# Antibody edits against an acyl-CoA thioesterase, step by step

The target is an acyl-CoA thioesterase from *Ruminococcus* sp., and the binder is an antibody Fv with a heavy chain (HC) and a light chain (LC).

Target sequence: MNIIKPYERKVFFYETDKMSIMHHSNYIRIFEETRVDFLRQAGMPFGVIEDSGLMMPVLSVECRYKSPLHFDEQFAVYPLITKFNGVSLCLSYKVISRDSGRLCAEGTSSHCFTDLSLKPVRTKHSHPEIYQIFADYTGVEITD

Starting binder, with residues numbered straight along each chain: VH: EVQLVESGGGLVQPGGSLRLSCAASEFTLNILAMSWVRQAPGKGLEWVSVIDYEGDSNYADSVKGRFTISRDSSKNTLYLQMNSLRAEDTAVYYCARLRGILIFAYWGQGTLVTVSS VL: DIQMTQPPSPLFASVGDRVTITCRASQSIKILLAWYQQKPGKAPKLLIYKASTLESGVPSRFSGSGSETEFTLTISSLQPDDFATYYCQQYRTLPLTFGQGTKVEIK

Predicted complex (target, then binder):
């Protein structure tokens, strides 16, 4: 459907440390999974973006850890586009345990748009349909 | 530029069937959802159904079980199969293209369906 | 289902008037509200989305405000081209639902 859902899965065994807690580094990868899933649901799979000659490099990522996720625990990630001006893009992320309802982590990421030579582009003119999808979702909260 | 042209409207008796078509022009990103919206004469707008690029569909309760939305991506054509038609289905039926959010950014000019004895 | 309510039609106004059209949702839709303009015999035209974001090509005399359950479309100075019916539409949940419409007619 066109109503976007949070990204959900279980913690895998190989993602945990010897205390069976999700290793802090894996949250960065989970944020990427969340972005990929969000764009797919929004009708803008990464393959379409790449075929248009557009890249979206990551400039920064931040994660704050609130409560641990354990092996085999179900969790959901709620992305939010907090800023988009056609040149740069910022997201925030909330990681919620489905088992406990606790906020487990919060994060942010920043990105820019470039051509295949990593030269910045203004997507409003060069890729107006891609631009509009990001503009449409700016400030839009994802809910269950 | 998106252009939408509906066809297949007409007069049909109650209990009958009709198939609407909507021809869509191609454009660079042809992955957005499509929808049918109807308007009875002198009345407001009513959403009928939606289909996304993965083929998932949803329907208003008033038409669920009687209408089927589908599309042929090779022909850029949206369909609405309408069965067990009732007088209250009389309306102008608009084909619409959604954006990434569920808003109706592009509209056809509509095709009239009249259900009458 | 989320029901959208608009005040009774018609709304009478003169060219140059400030016109305000309201829309109420039966439950919170956050800011997930769009406004459309429709003239007789024509398809609707998108004016505003996300409650307050103006669609490209729409004149700046149109503005939107509100959140949660109460929303307003404002035309700052009514022009002859603005006599039409205006619909609000929520897109937080399926089924998608419209208000009944508010027709703006010449006084």
């Amino acid at each position: 459907m066109n109503i976007i859902k949070p990204y959900e899965r279980k913690v895998f065994f190989y993602e945990t440390d010897k205390m069976s807690i999700m290793h802090h580094s894996n949250y960065i990868r989970i944020f990427e999974e969340t972005r990929v899933d969000f764009l797919r649901q929004a009708g803008m799979p990464f393959g379409v973006i790449e075929d248009s000659g557009l890249m979206m490099p990551v400039l920064s990522v931040e994660c704050r850890y609130k409560s641990p996720l354990h092996f085999d625990e179900q969790f959901a990630v709620y992305p939010l586009i907090t800023k988009f001006n056609g040149v740069s893009l910022c997201l925030s992320y909330k990681v919620i345990s489905r088992d406990s309802g606790r906020l487990c982590a919060e994060g942010t990421s920043s990105h820019c748009f470039t051509d295949l030579s990593l030269k910045p582009v203004r997507t409003k003119h060069s890729h107006p349909e891609i631009y509009q999808i990001f503009a449409d979702y700016t400030g839009v909260e994802i809910t269950d | 530029e998106v252009q939408l042209v509906e066809s297949g409207g007409g007069l049909v008796q109650p209990g009958g069937s009709l198939r609407l078509s909507c021809a869509a022009s191609e454009f660079t990103l042809n992955i957005l959802a499509m929808s049918w919206v109807r308007q009875a004469p002198g009345k407001g707008l009513e959403w009928v159904s939606v289909i996304d690029y993965e083929g998932d569909s949803n329907y208003a309760d008033s038409v669920k079980g009687r209408f089927t939305i589908s599309r042929d991506s090779s022909k850029n054509t949206l369909y609405l199969q309408m069965n067990s038609l009732r007088a209250e289905d009389t309306a102008v039926y608009y084909c619409a293209r959604l954006r990434g959010i569920l808003i109706f950014a592009y509209w056809g000019q509509g095709t009239l369906v009249t259900v009458s004895s | 289902d989320i029901q959208m309510t608009q005040p009774p039609s018609p709304l009478f106004a003169s060219v140059g008037d400030r016109v305000t059209i309201t829309c109420r949702a039966s439950q919170s839709i956050k800011i997930l509200l769009a406004w459309y303009q429709q003239k007789p015999g024509k398809a609707p035209k998108l004016l505003i989305y996300k409650a307050s974001t103006l669609e490209s090509g729409v004149p700046s005399r149109f503005s939107g405000s509100g959140s949660e359950t109460e929303f307003t479309l404002t035309i700052s100075s009514l022009q002859p081209d603005d006599f039409a019916t205006y619909y609000c539409q929520q897109y937080r949940t399926l089924p998608l639902t419209f208000g009944q419409g508010t027709k703006v007619e010449i006084k």

Everything below, structures and outcomes alike, is computed rather than measured, so no lab result stands behind any of it.

## Step 1: HC D56E

This swap lengthens an acidic side chain in CDR-H2. Grafting D56E onto the parent sequence is predicted to leave its grip on the target unchanged, so the parent stays as it is.

HC Asp56 only grazes target Met1, and HC Glu56 does the same. Elsewhere, HC Arg97 picks up a salt bridge with target Glu129, while LC Leu94 loses its packing on target Ile3. The likely reason for the flat result is that the charge is the same and the position has little contact to lose.

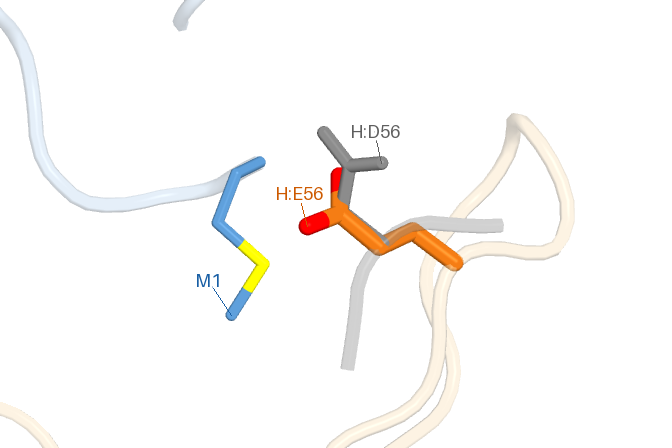
Close-up of HC D56E, with the old side chain in gray, the new one in orange and target Met1 in blue. Throughout, dashed lines are the polar contacts of just the one model drawn; the text counts only contacts that most of the models share.

## Step 2: HC R99G

Here the swap removes a long, positively charged side chain from CDR-H3. The predicted binding outcome for R99G, with the parent sequence as the point of comparison, is a large loss, and the swap is dropped.

In the parent, HC Arg99 packs against target Gln132 and forms a salt bridge with target Asp136. Glycine has no side chain to do either, and the model can't settle on a position for it. Losing the positive charge opposite an acidic residue probably accounts for much of the damage.

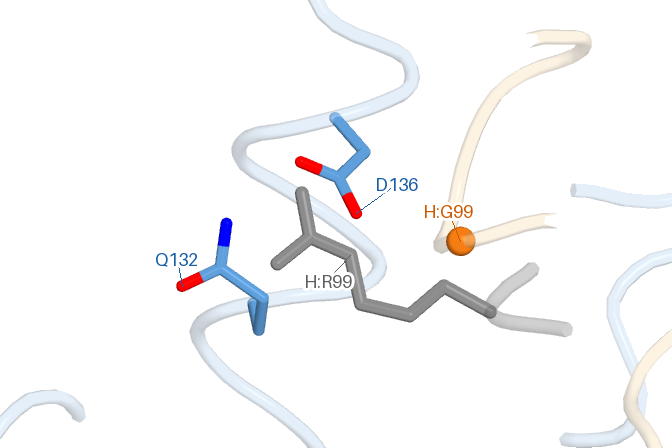
Close-up of HC R99G beside target residues Gln132 and Asp136.

## Step 3: HC R99Y

Same position, but now with a large aromatic replacement. R99Y in the binder is expected to lower affinity for the target, again by a wide margin, so HC Arg99 stays.

Tyrosine restores bulk but not charge, and its placement is as uncertain as glycine's. The salt bridge to target Asp136 is missing from the confident contacts. Taken with R99G, this suggests that filling the space is not enough, and that the positive charge matters here.

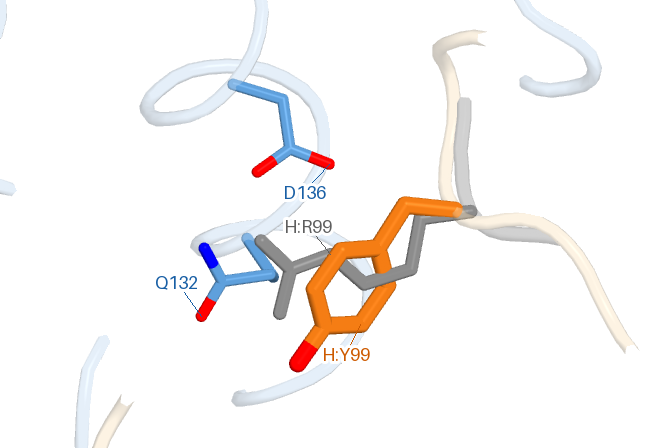
Close-up of HC R99Y, laid onto the earlier design's pose, with target residues Gln132 and Asp136.

## Step 4: HC I31T

This CDR-H1 swap trades a greasy side chain for a smaller, polar one. Next to the parent sequence, the I31T variant is predicted to bind the target better, and it becomes the new parent.

HC Ile31 packs on target Gly43. HC Thr31 instead uses its side chain to hydrogen-bond the backbone of Gly43, and it also packs on target Pro45. Nearby, HC Thr28 gains packing and a backbone hydrogen bond to target Glu129, and HC Leu32 now packs on Gly43. A plausible reading is that a small hydroxyl side chain suits this exposed stretch of backbone better than a purely nonpolar one.

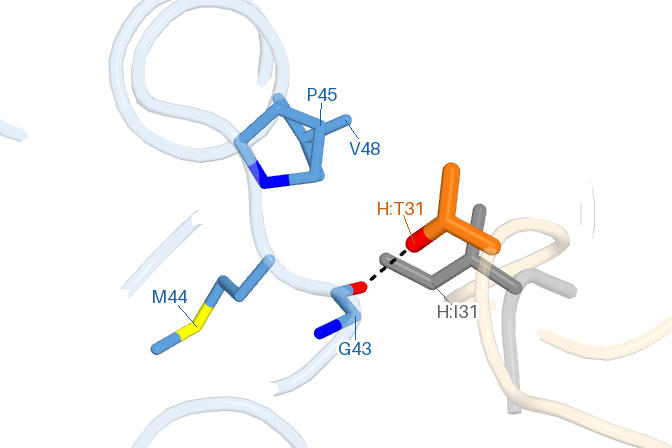
Close-up of HC I31T with target residues Gly43, Met44, Pro45 and Val48.

## Step 5: LC K30R and LC Y91I

Two light-chain swaps go in together, one in CDR-L1 and one in CDR-L3. Per the model, binding after K30R plus Y91I, relative to the parent sequence, moves neither up nor down. Neither swap is kept.

LC Lys30 has no lasting target contact in this parent, whereas LC Arg30 forms a salt bridge with target Glu141. LC Tyr91 only brushes target Ile3, as does LC Ile91. HC Ile101 also loses its packing on target Asp136. The new salt bridge brings no visible net benefit, perhaps because charge pairs near solvent often contribute little. With two swaps at once, small opposing effects can't be ruled out.

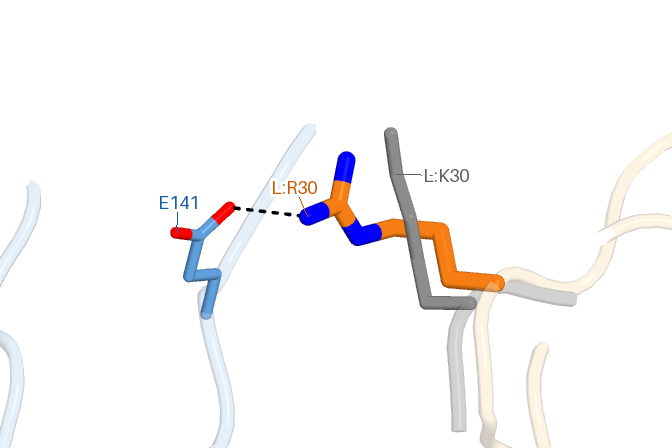
Close-up of LC K30R with target Glu141.

## Step 6: LC Y91R

CDR-L3 position 91 now gets a long, charged side chain. Grafting Y91R onto the parent sequence is predicted to loosen its grip on the target severely, so LC Tyr91 remains.

LC Arg91 loses even the faint touch on target Ile3. The bigger changes are on the other chain: HC Thr28 and HC Leu29 lose their backbone hydrogen bonds to target Glu129, though HC Tyr53 gains packing on target Gly43. A positive charge may simply be a poor fit for this spot, but the direct contacts don't explain so large a drop.

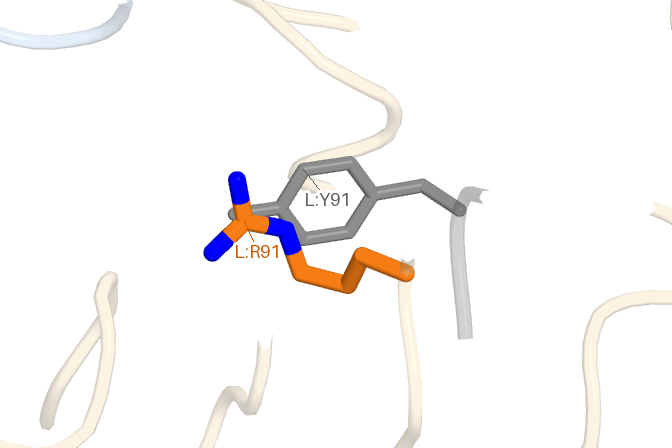
Close-up of LC Y91R, where no target residue is close enough to be drawn.

## Step 7: HC G100Y

A bulky aromatic replaces the glycine in CDR-H3. The predicted binding outcome for G100Y, with the parent sequence as the point of comparison, is a heavy loss, and the glycine stays.

HC Gly100 makes a backbone hydrogen bond to target Tyr137. HC Tyr100 keeps it and adds packing on target Ile133 and Tyr137, while HC Tyr53 gains contacts with target Arg40 and Gly43. Against that, HC Thr28 and HC Leu29 lose their backbone hydrogen bonds to target Glu129, and HC Thr31 loses its bond to Gly43. The added bulk probably costs more across the interface than it earns locally.

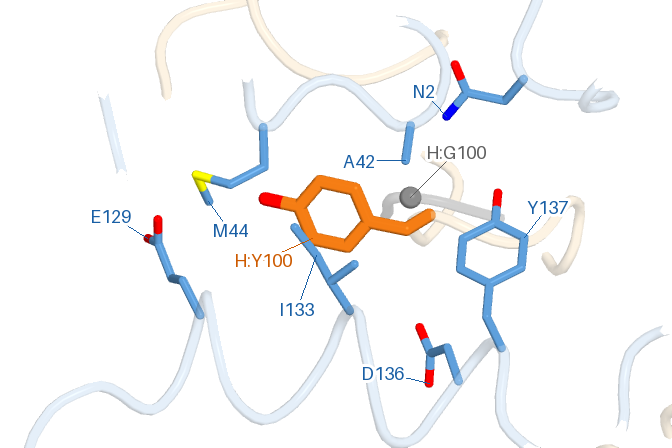
Close-up of HC G100Y with target residues Asn2, Ala42, Met44, Glu129, Ile133, Asp136 and Tyr137.

## Step 8: HC L32Y

This CDR-H1 swap exchanges an aliphatic side chain for a larger aromatic one with a hydroxyl. L32Y in the binder is expected to lower affinity for the target. It is a clear drop, and the parent is unchanged.

HC Leu32 packs on target Gly43 and Ile133. HC Tyr32 gives that up for a hydrogen bond to target Glu129, the same residue that loses its backbone hydrogen bonds from HC Thr28 and HC Leu29. The nonpolar surroundings likely favor leucine over a larger, partly polar side chain.

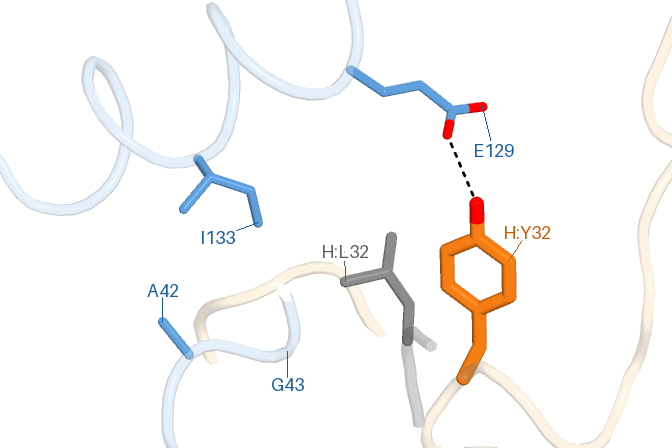
Close-up of HC L32Y with target residues Ala42, Gly43, Glu129 and Ile133.

## Step 9: HC R97I and LC Y49R

One swap removes a charge from CDR-H3, and the other adds one at a light-chain framework position. Next to the parent sequence, the variant with R97I and Y49R is predicted to bind the target far worse, and both swaps are discarded.

HC Arg97 forms a salt bridge with target Glu129, which isoleucine can't do. LC Tyr49 hydrogen-bonds target Gln132 and packs on target Asp136. Neither replacement settles into a reliable position. Loss of the Glu129 charge pair is a reasonable suspect, but the blame can't be divided between the two swaps.

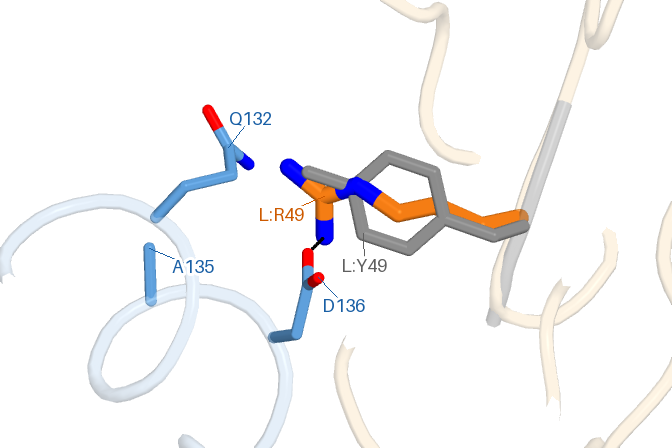
Close-up of LC Y49R with target residues Gln132, Ala135 and Asp136.

## Step 10: LC T93V

In CDR-L3, a polar side chain becomes a nonpolar one of similar size. Per the model, binding after T93V, relative to the parent sequence, moves neither up nor down, so threonine stays.

Both LC Thr93 and LC Val93 touch target Ile3 only lightly. HC Thr31 gains some packing on target Gly43, with no visible payoff. The position probably sits too far from the target's surface for this change in polarity to matter.

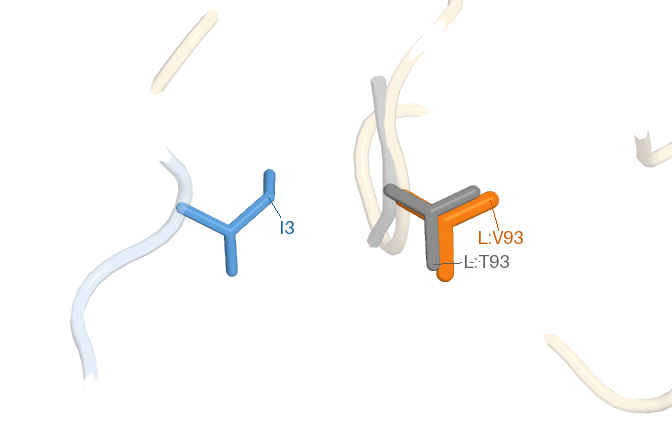
Close-up of LC T93V with target Ile3.

## Step 11: HC G100R

Back at the CDR-H3 glycine, the newcomer is long and charged. Grafting G100R onto the parent sequence is predicted to loosen its grip on the target badly, and HC Gly100 is retained.

HC Arg100 looks busy: its side chain hydrogen-bonds the backbone of target Ala42, it packs on Ala42, Gly43 and Tyr137, and the backbone bond to Tyr137 survives. Yet HC Thr28 and HC Leu29 again lose their backbone hydrogen bonds to target Glu129. As with G100Y, a large side chain here seems to gain local contacts at the expense of the wider fit.

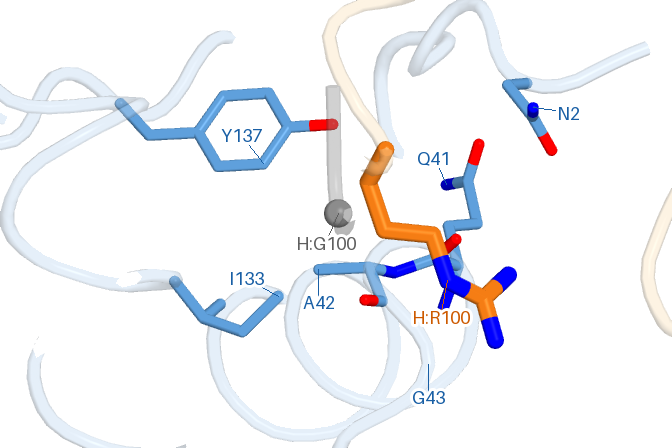
Close-up of HC G100R with target residues Asn2, Gln41, Ala42, Gly43, Ile133 and Tyr137.

## Step 12: HC I101L

This is a subtle CDR-H3 swap between two aliphatic side chains of equal size but different branching. The predicted binding outcome for I101L, with the parent sequence as the point of comparison, is a gain, and the swap is carried forward.

HC Ile101 packs on target Asp136 and Tyr137. HC Leu101 keeps both, reaches target Val140, and adds a backbone hydrogen bond to Tyr137. LC Tyr49 also gains a hydrogen bond to Asp136, although HC Leu32 loses its packing on target Gly43. Leucine's shape probably fills this nonpolar patch a little better.

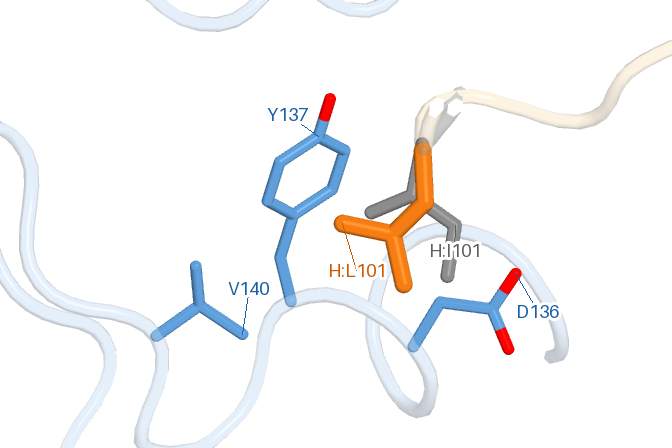
Close-up of HC I101L with target residues Asp136, Tyr137 and Val140.

## Step 13: LC Y91F

This CDR-L3 swap takes away only the hydroxyl of LC Tyr91. Y91F in the binder is expected to leave affinity for the target intact, and the parent stands.

Tyrosine and phenylalanine both skim target Ile3 and nothing more. The hydroxyl makes no target contact in the model, which fits the flat result.

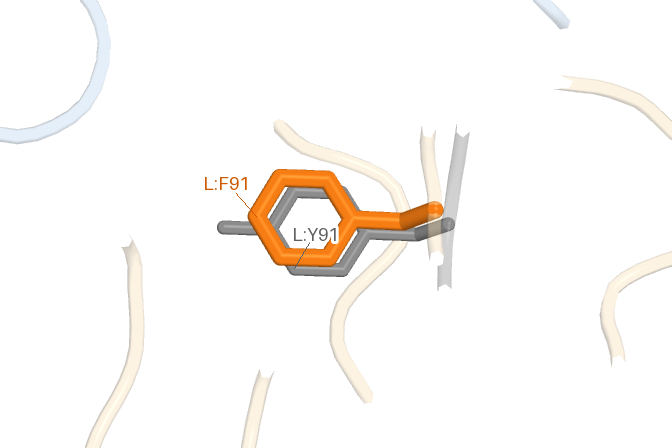
Close-up of LC Y91F, where no target residue is close enough to be drawn.

## Step 14: HC D52Y and LC T93S

A CDR-H2 acid becomes a large aromatic, alongside a small trim in CDR-L3. Next to the parent sequence, the variant with D52Y and T93S is predicted to bind the target worse, so neither swap is kept.

HC Asp52 packs on target Met1, and HC Tyr52 packs on both Met1 and Asn2. LC Ser93 grazes target Ile3 just as threonine does. The contacts therefore don't explain the loss. The size and charge change at HC 52 is the likelier culprit, given that T93V is neutral, but nothing here isolates it.

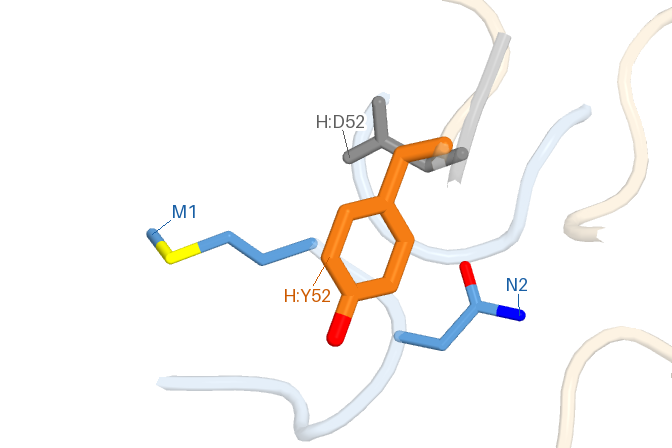
Close-up of HC D52Y with target residues Met1 and Asn2.

## Step 15: HC L102P and LC L94Y

These two swaps, in CDR-H3 and CDR-L3, both face the target's N-terminus. Per the model, binding after L102P plus L94Y, relative to the parent sequence, moves upward, and the pair becomes part of the parent.

HC Leu102 packs on target Ile3, while HC Pro102 packs on target Asn2. LC Leu94 has only glancing contact with Met1, Asn2 and Ile3, and LC Tyr94 packs properly on Ile3. In addition, HC Leu98 packs on Asn2, HC Gly100 gains a backbone hydrogen bond to Asn2, and HC Leu32 regains target Gly43. A broad aromatic ring plausibly covers Ile3 well, but the two swaps share the credit.

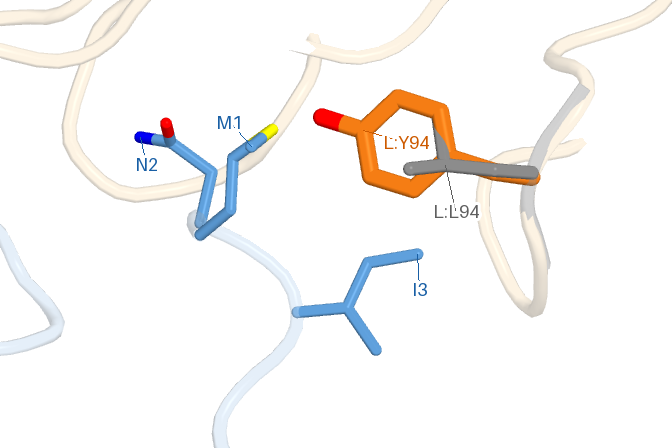
Close-up of LC L94Y with target residues Met1, Asn2 and Ile3.

## Step 16: HC R99N

Position 99 in CDR-H3 is changed again, this time to a shorter, neutral, polar side chain. Grafting R99N onto the parent sequence is predicted to loosen its grip on the target dramatically, and arginine stays.

HC Asn99 keeps the backbone hydrogen bond to target Asn2 and still hydrogen-bonds target Asp136. What goes is the salt bridge, along with the packing on target Gln132. HC Leu29 and HC Leu32 also lose packing, on target Ile130 and Gly43. A neutral hydrogen bond apparently can't stand in for arginine's charge and reach.

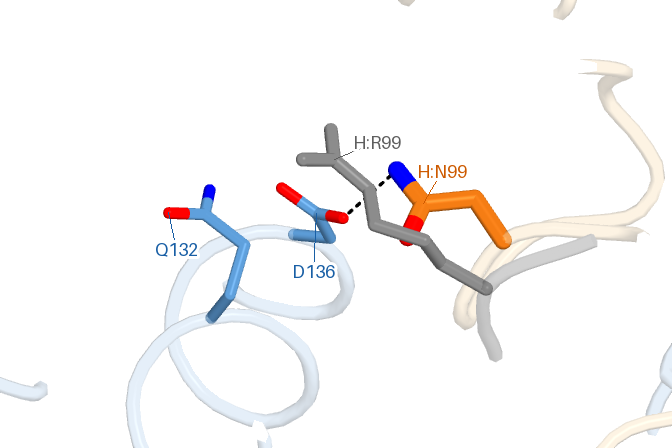
Close-up of HC R99N with target residues Gln132 and Asp136.

## Step 17: LC T93E

An acidic side chain now goes into CDR-L3 position 93. The predicted binding outcome for T93E, with the parent sequence as the point of comparison, is a wash, so the parent keeps its threonine.

LC Glu93 brushes target Ile3 as lightly as LC Thr93 does. LC Arg92 gains a hydrogen bond to target Thr143, without a visible benefit. Even a new charge seems to matter little where contact is this slight.

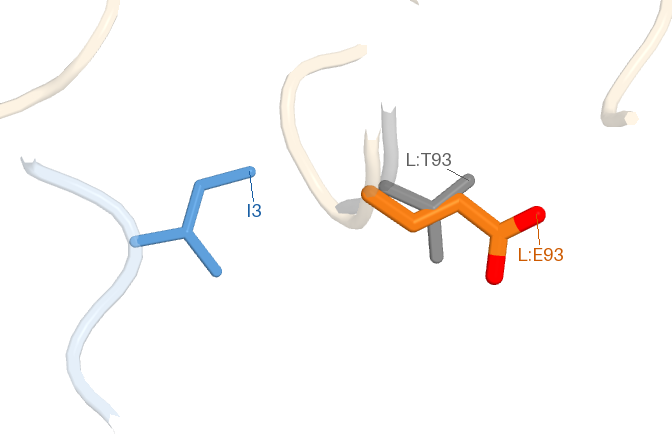
Close-up of LC T93E with target Ile3.

## The best design overall

The best sequence is the parent as it stands after step 15. It carries HC I31T, HC I101L, HC L102P and LC L94Y, and is predicted to bind far better than the starting binder.

Final binder: VH: EVQLVESGGGLVQPGGSLRLSCAASEFTLNTLAMSWVRQAPGKGLEWVSVIDYEGDSNYADSVKGRFTISRDSSKNTLYLQMNSLRAEDTAVYYCARLRGLPIFAYWGQGTLVTVSS VL: DIQMTQPPSPLFASVGDRVTITCRASQSIKILLAWYQQKPGKAPKLLIYKASTLESGVPSRFSGSGSETEFTLTISSLQPDDFATYYCQQYRTYPLTFGQGTKVEIK

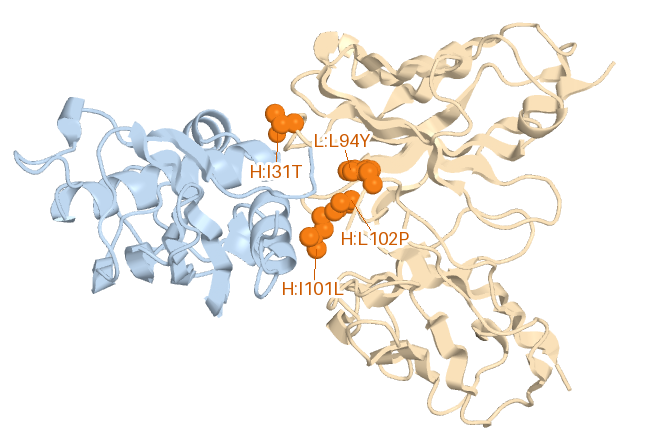
The whole final complex, with the target in pale blue, the binder in pale orange and the side chains that differ from the start as orange spheres.

## What this target wants from a binder

The predictions favor charge pairing with the target's acidic helix residues. HC 99 wants arginine opposite Asp136: glycine, tyrosine and asparagine all fail badly there. HC Arg97 pairs with Glu129 and looks worth keeping, though its only test is tangled up with LC Y49R. HC Glu54 forms a salt bridge with target Arg40 and is untested.

In CDR-H1, HC 31 favors a small polar side chain that can bond to the Gly43 backbone, and HC 32 favors leucine over tyrosine. In CDR-H3, HC 100 should stay glycine, since both bulky replacements lose heavily despite gaining contacts. HC 101 prefers leucine to isoleucine against Asp136, Tyr137 and Val140.

Around the target's N-terminus, proline at HC 102 with tyrosine at LC 94 is favored as a pair, and their separate contributions are unknown. HC Asp52 is best left alone, with the caveat that its test also included LC T93S.

LC 91 tolerates phenylalanine, and apparently isoleucine, but not arginine. LC 93 and HC 56 look permissive, so they are poor places to seek gains. The broader caution is to avoid judging a swap by its new contacts alone: several here add contacts and are still predicted to bind worse.